The target is RNase H from Bacillaceae.

Target sequence: MEMMNNSVKILLQTLEEELLKPEVRQSEERLNQLLADDFQEIGSSGRLFDKQDVLDRLPSEKPPKMILSNFSGRELAKDVALTTYSVHHQDKEKYTLRSSIWKKDTSGWRMTFHQGTITSKP

Starting minibinder sequence: QKYLTKKEIEEEIKKIAKRAKKEKGSKMPESELYKLLLEIVYLQYGLNPKISKKGFIELVERFAKVALRNNQ

Predicted complex (target, then binder):
Amino acid sequence: MEMMNNSVKILLQTLEEELLKPEVRQSEERLNQLLADDFQEIGSSGRLFDKQDVLDRLPSEKPPKMILSNFSGRELAKDVALTTYSVHHQDKEKYTLRSSIWKKDTSGWRMTFHQGTITSKP
Amino acid sequence: QKYLTKKEIEEEIKKIAKRAKKEKGSKMPESELYKLLLEIVYLQYGLNPKISKKGFIELVERFAKVALRNNQ
């Protein structure tokens, strides 16, 4: 079992929760600080989105109500982490399982990959 | 824009840890919260030092809330 330092776990859990907040999702500046330049995301439709796609899309979306739970993190390599968690989409009573890869560089920890999958109640 | 010095960072974290412990029930001692927040700040800001004082305080307060919630 790969263990993650508790401080890194709290840091990444907080950053994941920040990305669910409407004011952060509507802020290009905050998104730029949290997403790596090579960021990629696989949407539930199976389409691949890059950082610019996210920056273009999120500020115009209606802010969703999302609750994070069951956060877990594992160190994959030096300065590389996998996070997993559940999200409850309160507006539609929908649940997703989420995973992200974070990488630390000179600018701090930034998300390099994200994928969400619709699931039944966790 | 003026950024926080190491001493100022430590002072603000100490204030935040004390304030956060007053507001939340948790088994984590204030001294442990302080050390944890200092480590988190070092992890993130040692690689991204350019943040305003207001932004710093808000972010560290969120680190504290998550830490205390996880250790209830």

All structures and binding effects described here were computed, and none has been tested by experiment.

The first trial, Arg69→Lys, was predicted to be beneficial. Arg69, on the binder's third helix, formed a salt bridge with the target's Glu17, and lysine preserved both the positive charge and the pairing. The contacts therefore did not explain the gain. This variant became the baseline.

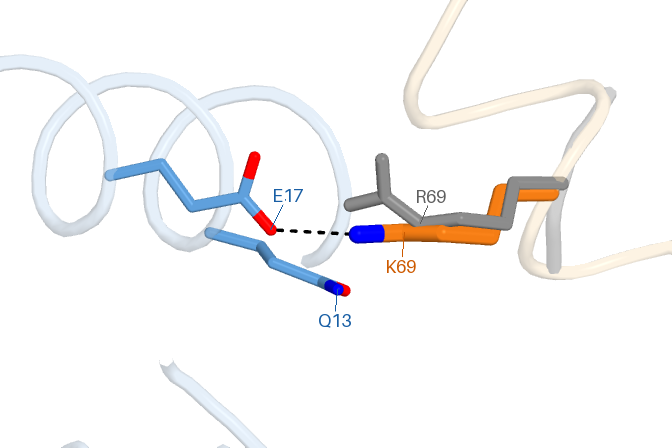
Arg69→Lys near target Gln13 and Glu17, with the old side chain in gray, the new one in orange and target residues in blue. The close-ups each come from a single predicted structure, whose polar contacts are dashed; some don't hold up in repeat predictions, and the text doesn't count them.

Phe63→Val/Asn70→Leu, also on the third helix, underperformed badly in silico. Phe63 had rested against the target's Leu11 and Thr14, while Asn70 had hydrogen-bonded to its Gln13. The variant could not be placed reliably on the target. Valine has less reach than an aromatic ring and leucine's side chain cannot hydrogen-bond, so either mutation might have been responsible.

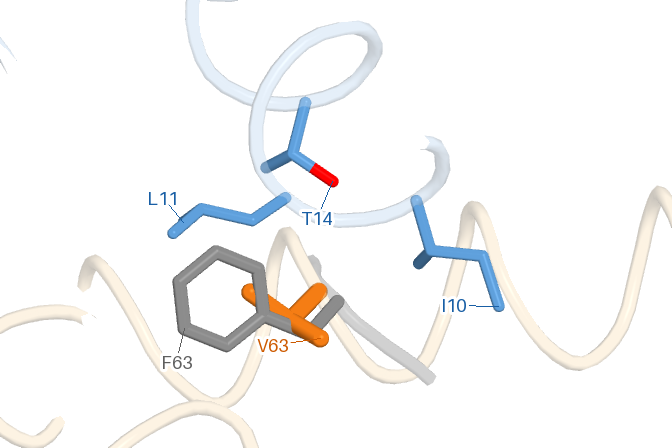
Phe63→Val with target Ile10, Leu11 and Thr14.

With Leu43→Ile, on the binder's second helix, predicted binding was much stronger. Leucine had touched the target's Ser7 and Val8, whereas isoleucine met Leu11 and the strand residue Lys104. These isomers are similarly hydrophobic, but isoleucine branches closer to the backbone, a shape that probably suited this surface better. The mutation joined Lys69 in the baseline.

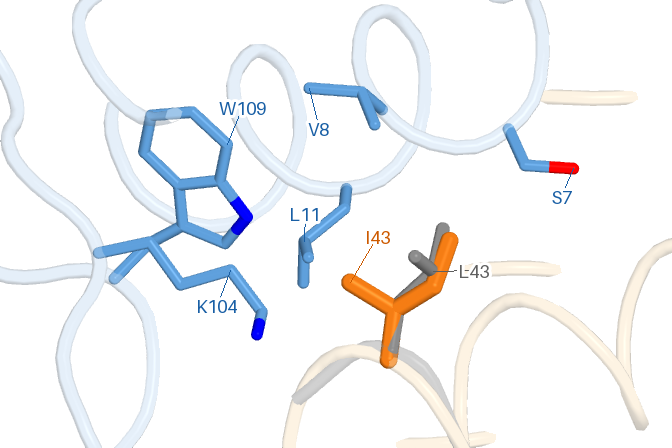
Leu43→Ile with target Ser7, Val8, Leu11, Lys104 and Trp109.

The next trial, Gln44→Met/Phe63→Gln, was predicted to be severely damaging. Gln44, on the second helix, had lain against the target's Leu11, Gly108 and Trp109 and hydrogen-bonded to the Trp109 backbone. Methionine lacked the amide for that bond, while glutamine at 63 put a polar group where a ring had covered Leu11. No dependable bound model emerged, and the two effects could not be separated.

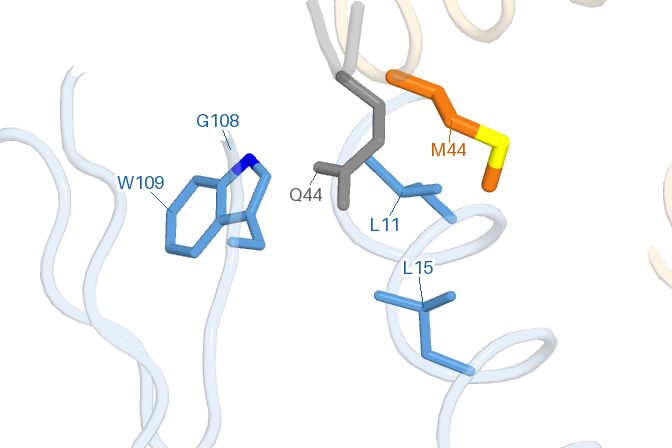
Gln44→Met with target Leu11, Leu15, Gly108 and Trp109.

Glu39→Asp/Leu59→Gln outperformed the baseline in silico. On the second helix, the shorter Asp39 retained glutamate's hydrogen bond and close contact with the target's Ser7. On the third, Leu59 had made no consistent contact, but Gln59 hydrogen-bonded to the target's Glu18 and Arg30. An amide can both donate and accept hydrogen bonds, which suits such oppositely charged partners. That was a plausible source of the gain, although neither mutation was tested alone. Both were carried forward.

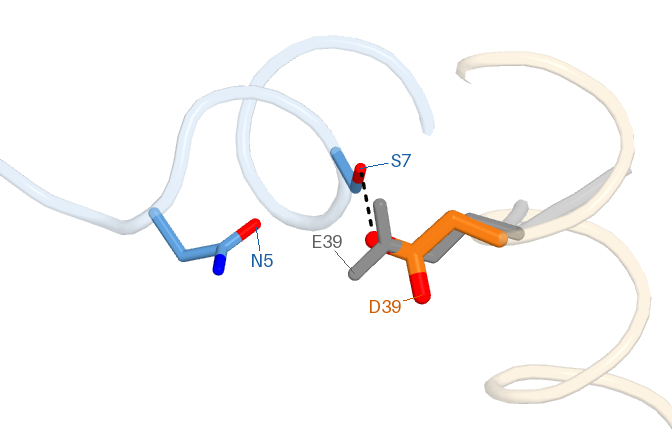
Glu39→Asp with target Asn5 and Ser7.

Predicted binding was far weaker with Phe63→Asn. Asparagine touched and hydrogen-bonded to the target's Thr14 but gave up the ring's contact with Leu11. The binder's Ile43 also lost Leu11, and its Gln59 lost the bond to Glu18. A new polar interaction apparently could not make up for these losses, even though the binder's Arg62 no longer sat near the like-charged target Arg30.

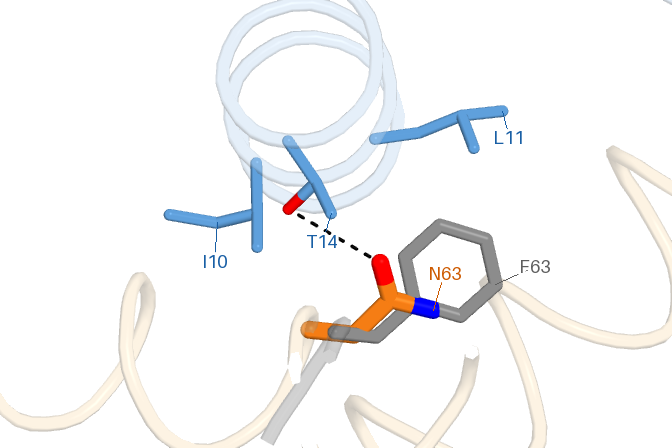
Phe63→Asn with target Ile10, Leu11 and Thr14.

Gln59→Pro was predicted to be highly deleterious. Proline could not reproduce glutamine's hydrogen bonds to the target's Glu18 and Arg30, and its lack of a backbone amide hydrogen may also have disturbed the third helix. The model left the binder's position unresolved, so those explanations could not be told apart.

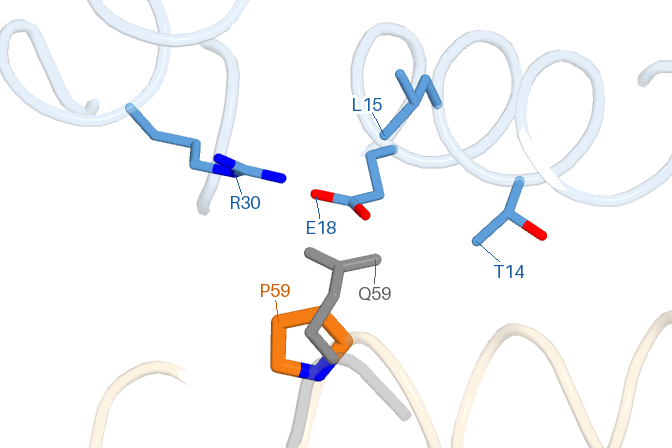
Gln59→Pro, with the variant laid onto the earlier design's pose, beside target Thr14, Leu15, Glu18 and Arg30.

Ile40→Thr/Ile43→Leu, both on the second helix, underperformed in silico. Ile40 had spanned the target's Ser7, Ile10 and Leu11, but the smaller, more polar threonine reached only Leu11. Leu43 touched Ser7, Val8 and Leu11 while losing Lys104. Elsewhere, the binder's Asp39 let go of Ser7 and Gln44 of Gly108, although Leu36 picked up Asn6. Since isoleucine had already been favored at 43, the reversion probably contributed, leaving threonine's share uncertain.

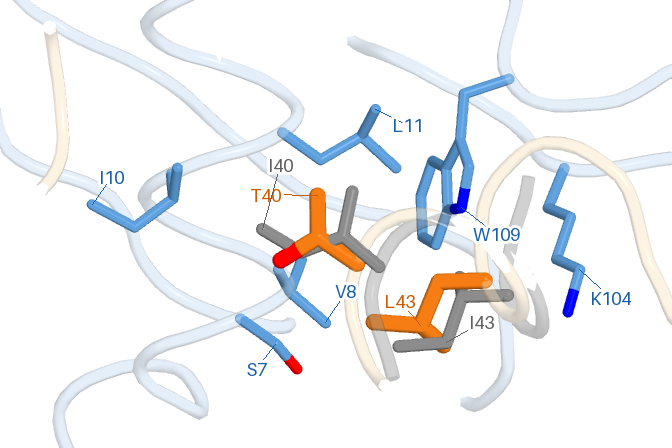
Ile40→Thr/Ile43→Leu with target Ser7, Val8, Ile10, Leu11, Lys104 and Trp109.

Phe63→Leu was predicted to be deleterious. Leucine kept the contacts with the target's Leu11 and Thr14 and added Ile10, while the binder's Arg62 left Arg30 and gained a salt bridge with Glu23. However, Ile43 lost Leu11, and Asp39 fitted less closely against Ser7. Hydrophobicity alone seemed insufficient at 63, perhaps because the broad ring also helped its neighbors sit well on the target.

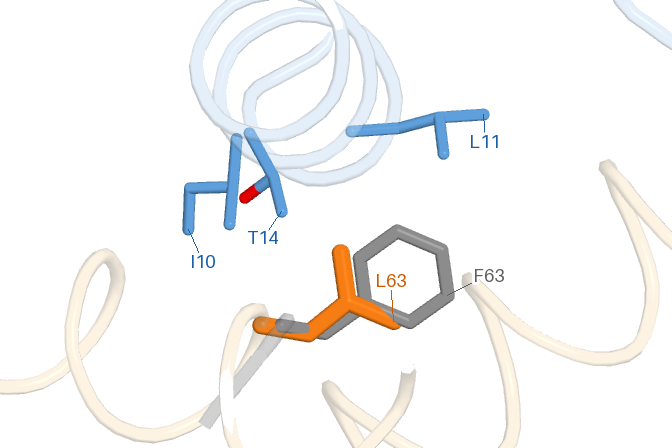
Phe63→Leu with target Ile10, Leu11 and Thr14.

For Phe63→Ser, predicted binding was weaker than the baseline's. Serine hydrogen-bonded to the target's Thr14 but did not replace the ring's packing there or at Leu11. The binder's Arg62 again traded its proximity to Arg30 for a salt bridge with Glu23, and Asn70 gained contact with Ile10 as Leu36 lost it. Loss of the ring was the likely cost, but the contacts did not clearly explain why serine fared less poorly than asparagine.

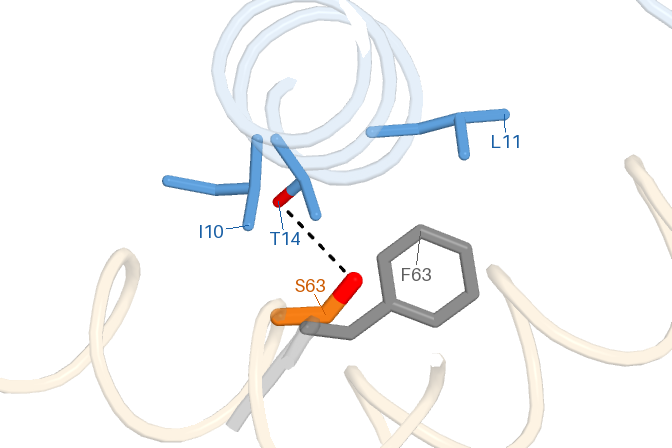
Phe63→Ser with target Ile10, Leu11 and Thr14.

Ile40→Gln was predicted to be very damaging. Glutamine still touched the target's Ser7 and Leu11 and added a hydrogen bond to the Ser7 backbone, but it lost Ile10. Placing an amide beside nonpolar side chains means shedding water, a cost that the new bond may not have repaid. This single mutation suggested that position 40 needed hydrophobic bulk.

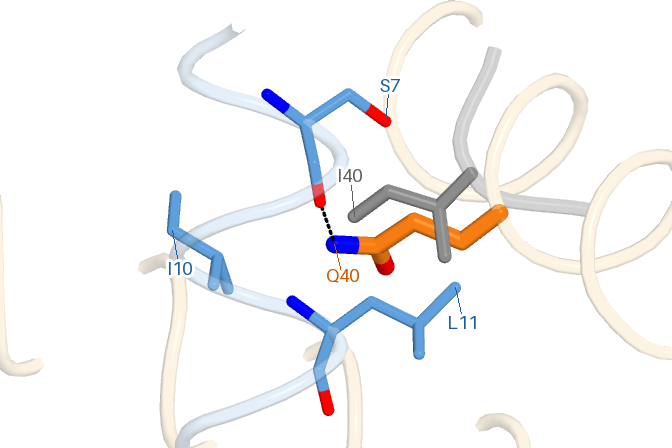
Ile40→Gln with target Ser7, Ile10 and Leu11.

Ala67→Phe, on the third helix, underperformed by a wide margin in silico. Both side chains touched the target's Ile10, so the ring found no new partner. Around it, the binder's Ile40 lost Ile10, and Leu36 and Asp39 lost their packing with Ser7. New contacts formed from Ile43 to Ser7, Gln59 to Gln33 and Val66 to Glu17. This rearrangement suggested that the ring was too large for the space and shifted the binder.

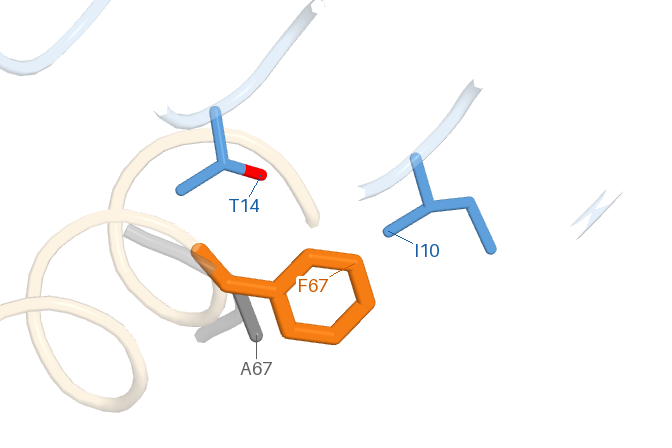
Ala67→Phe, with the old binder laid onto the new pose, beside target Ile10 and Thr14.

The Leu36→Phe/Gln59→Asn trial gave much weaker predicted binding. Leu36, on the second helix, had nestled against the target's Ser7 and Ile10, where a ring might have caused crowding. Asparagine kept an amide at 59 but may have been too short to link the target's Glu18 and Arg30. The modeled complex was too uncertain to support either explanation over the other.

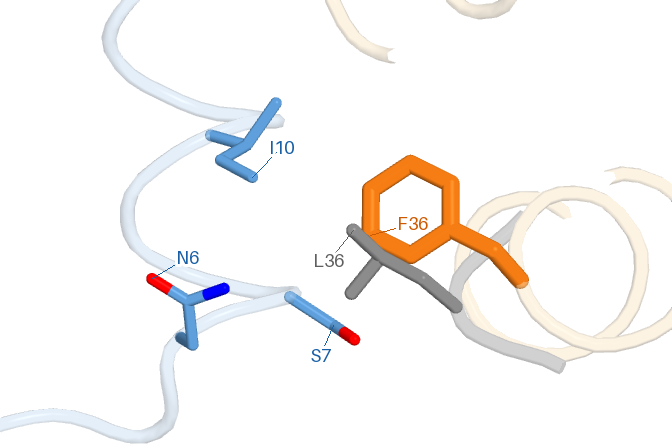
Leu36→Phe with target Asn6, Ser7 and Ile10.

Val66→Ala was predicted to be strongly deleterious. From the third helix, valine had fitted against Ile10, Gln13 and Thr14 on the target's helix. Alanine only grazed Ile10 and Thr14 and no longer reached Gln13. Removing valine's methyl branches probably left a gap in the interface.

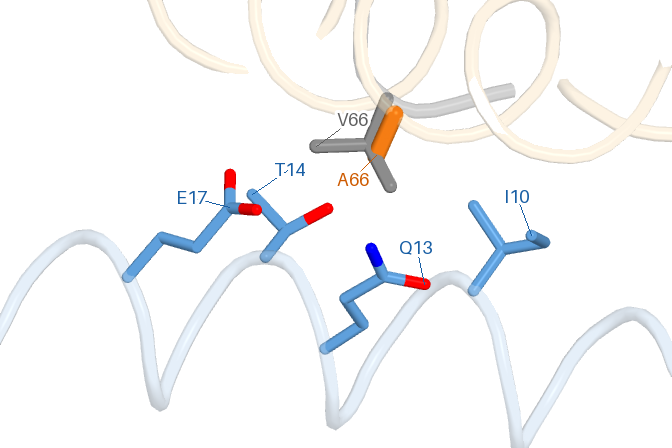
Val66→Ala with target Ile10, Gln13, Thr14 and Glu17.

In silico, Gln59→Phe/Val66→Leu greatly underperformed the baseline. Phenylalanine removed the amide that had bonded to the target's Glu18 and Arg30. Leucine kept position 66 hydrophobic but changed the size and branching of the side chain facing Ile10, Gln13 and Thr14. With no trustworthy binding arrangement, the trial did not show whether leucine alone would have been tolerated.

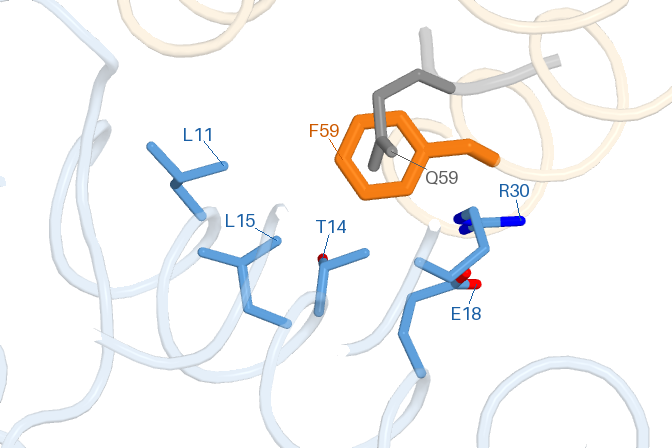
Gln59→Phe with target Leu11, Thr14, Leu15, Glu18 and Arg30.

Arg62→Lys/Phe63→Tyr was predicted to be advantageous. Lys62, on the third helix, kept arginine's close contact and salt bridge with the target's Glu18 without approaching the positively charged Arg30. Tyr63 retained an aromatic ring against Leu11 and Thr14, and contact with the target's Ile10 passed from Leu36 to Asn70. Easing repulsion while preserving the ring may have helped, but neither mutation could be credited individually. Both entered the baseline.

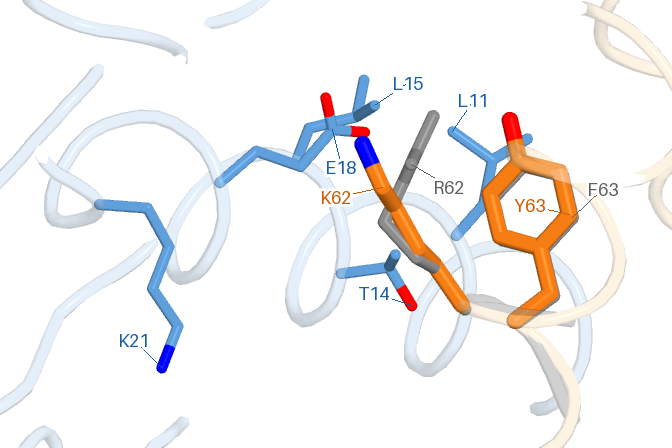
Arg62→Lys/Phe63→Tyr with target Leu11, Thr14, Leu15, Glu18 and Lys21.

Leu36→Phe/Val66→Asp was predicted to be severely deleterious. A bulky ring replaced the leucine beside the target's Ser7, and a negative charge replaced the valine against Ile10, Gln13 and Thr14. Burying a carboxylate there would probably be costly, although Phe36 could also have contributed. The calculation did not settle on a credible complex.

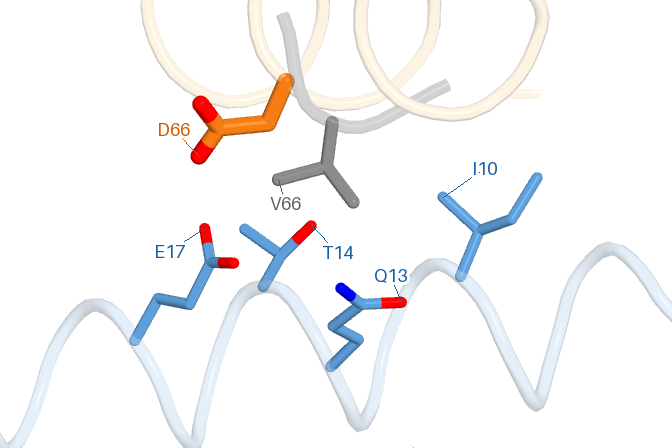
Val66→Asp with target Ile10, Gln13, Thr14 and Glu17.

With Ile40→Ser/Gln44→Phe, predicted binding was far weaker. Serine removed most of the side chain that had covered the target's Ser7, Ile10 and Leu11, while phenylalanine could not form glutamine's hydrogen bond to the Trp109 backbone. The binder's placement became unreliable. The result agreed with the apparent need for a hydrophobic residue at 40 but did not isolate either mutation.

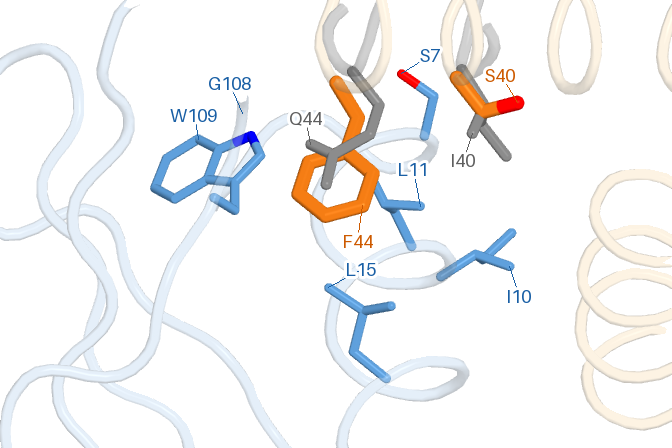
Ile40→Ser/Gln44→Phe with target Ser7, Ile10, Leu11, Leu15, Gly108 and Trp109.

Lys62→Tyr/Asn70→Tyr underperformed heavily in silico. Position 62 lost the charge that had paired with the target's Glu18, and a large ring replaced the compact Asn70, which had touched Ile10 and hydrogen-bonded to Gln13. Lost polar pairing or crowding could have been responsible, but no well-defined bound structure was available to check.

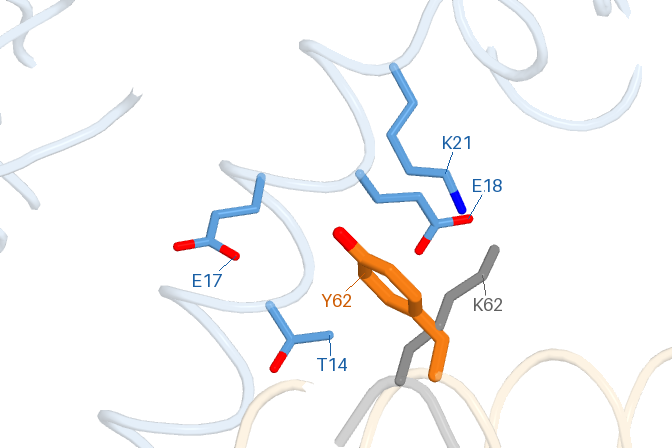
Lys62→Tyr with target Thr14, Glu17, Glu18 and Lys21.

The best design overall carried Glu39→Asp/Leu43→Ile/Leu59→Gln/Arg62→Lys/Phe63→Tyr/Arg69→Lys. It far outperformed the starting design in silico, and its interface was modeled with confidence.

Final sequence: QKYLTKKEIEEEIKKIAKRAKKEKGSKMPESELYKLLLDIVYIQYGLNPKISKKGFIEQVEKYAKVALKNNQ

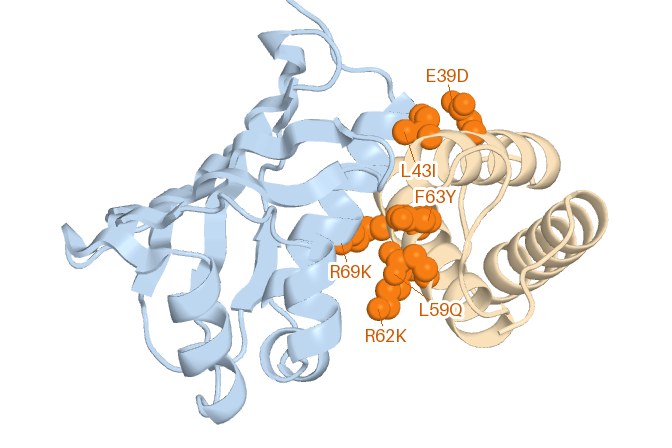
The whole final complex, with the target in pale blue, the binder in pale orange and side chains that differ from the start as orange spheres.

For this target, the predictions favored a closely fitted, largely nonpolar surface over its Ile10, Leu11 and Thr14. On the binder, that meant isoleucine at 40 and 43, an aromatic ring at 63, valine at 66 and a small alanine at 67. The clearest single gain came from Ile43, which reached the target's Leu11 and Lys104.

Around that core, the favored design paired binder Asp39 with target Ser7, Gln44 with the Trp109 backbone, Gln59 with Glu18 and Arg30, and Asn70 with Gln13. Lysines at 62 and 69 met the target's Glu18 and Glu17, and Leu36 lay against Ser7. Support for the choices at 36, 39, 44, 62 and 70 was less direct, because those positions changed only alongside others.

The predictions argued against polar replacements at 40, loss of the ring at 63, shrinking 66, a bulky ring at 67 and proline at 59. They favored preserving the fit of the core, even when giving it up offered a new hydrogen bond or salt bridge.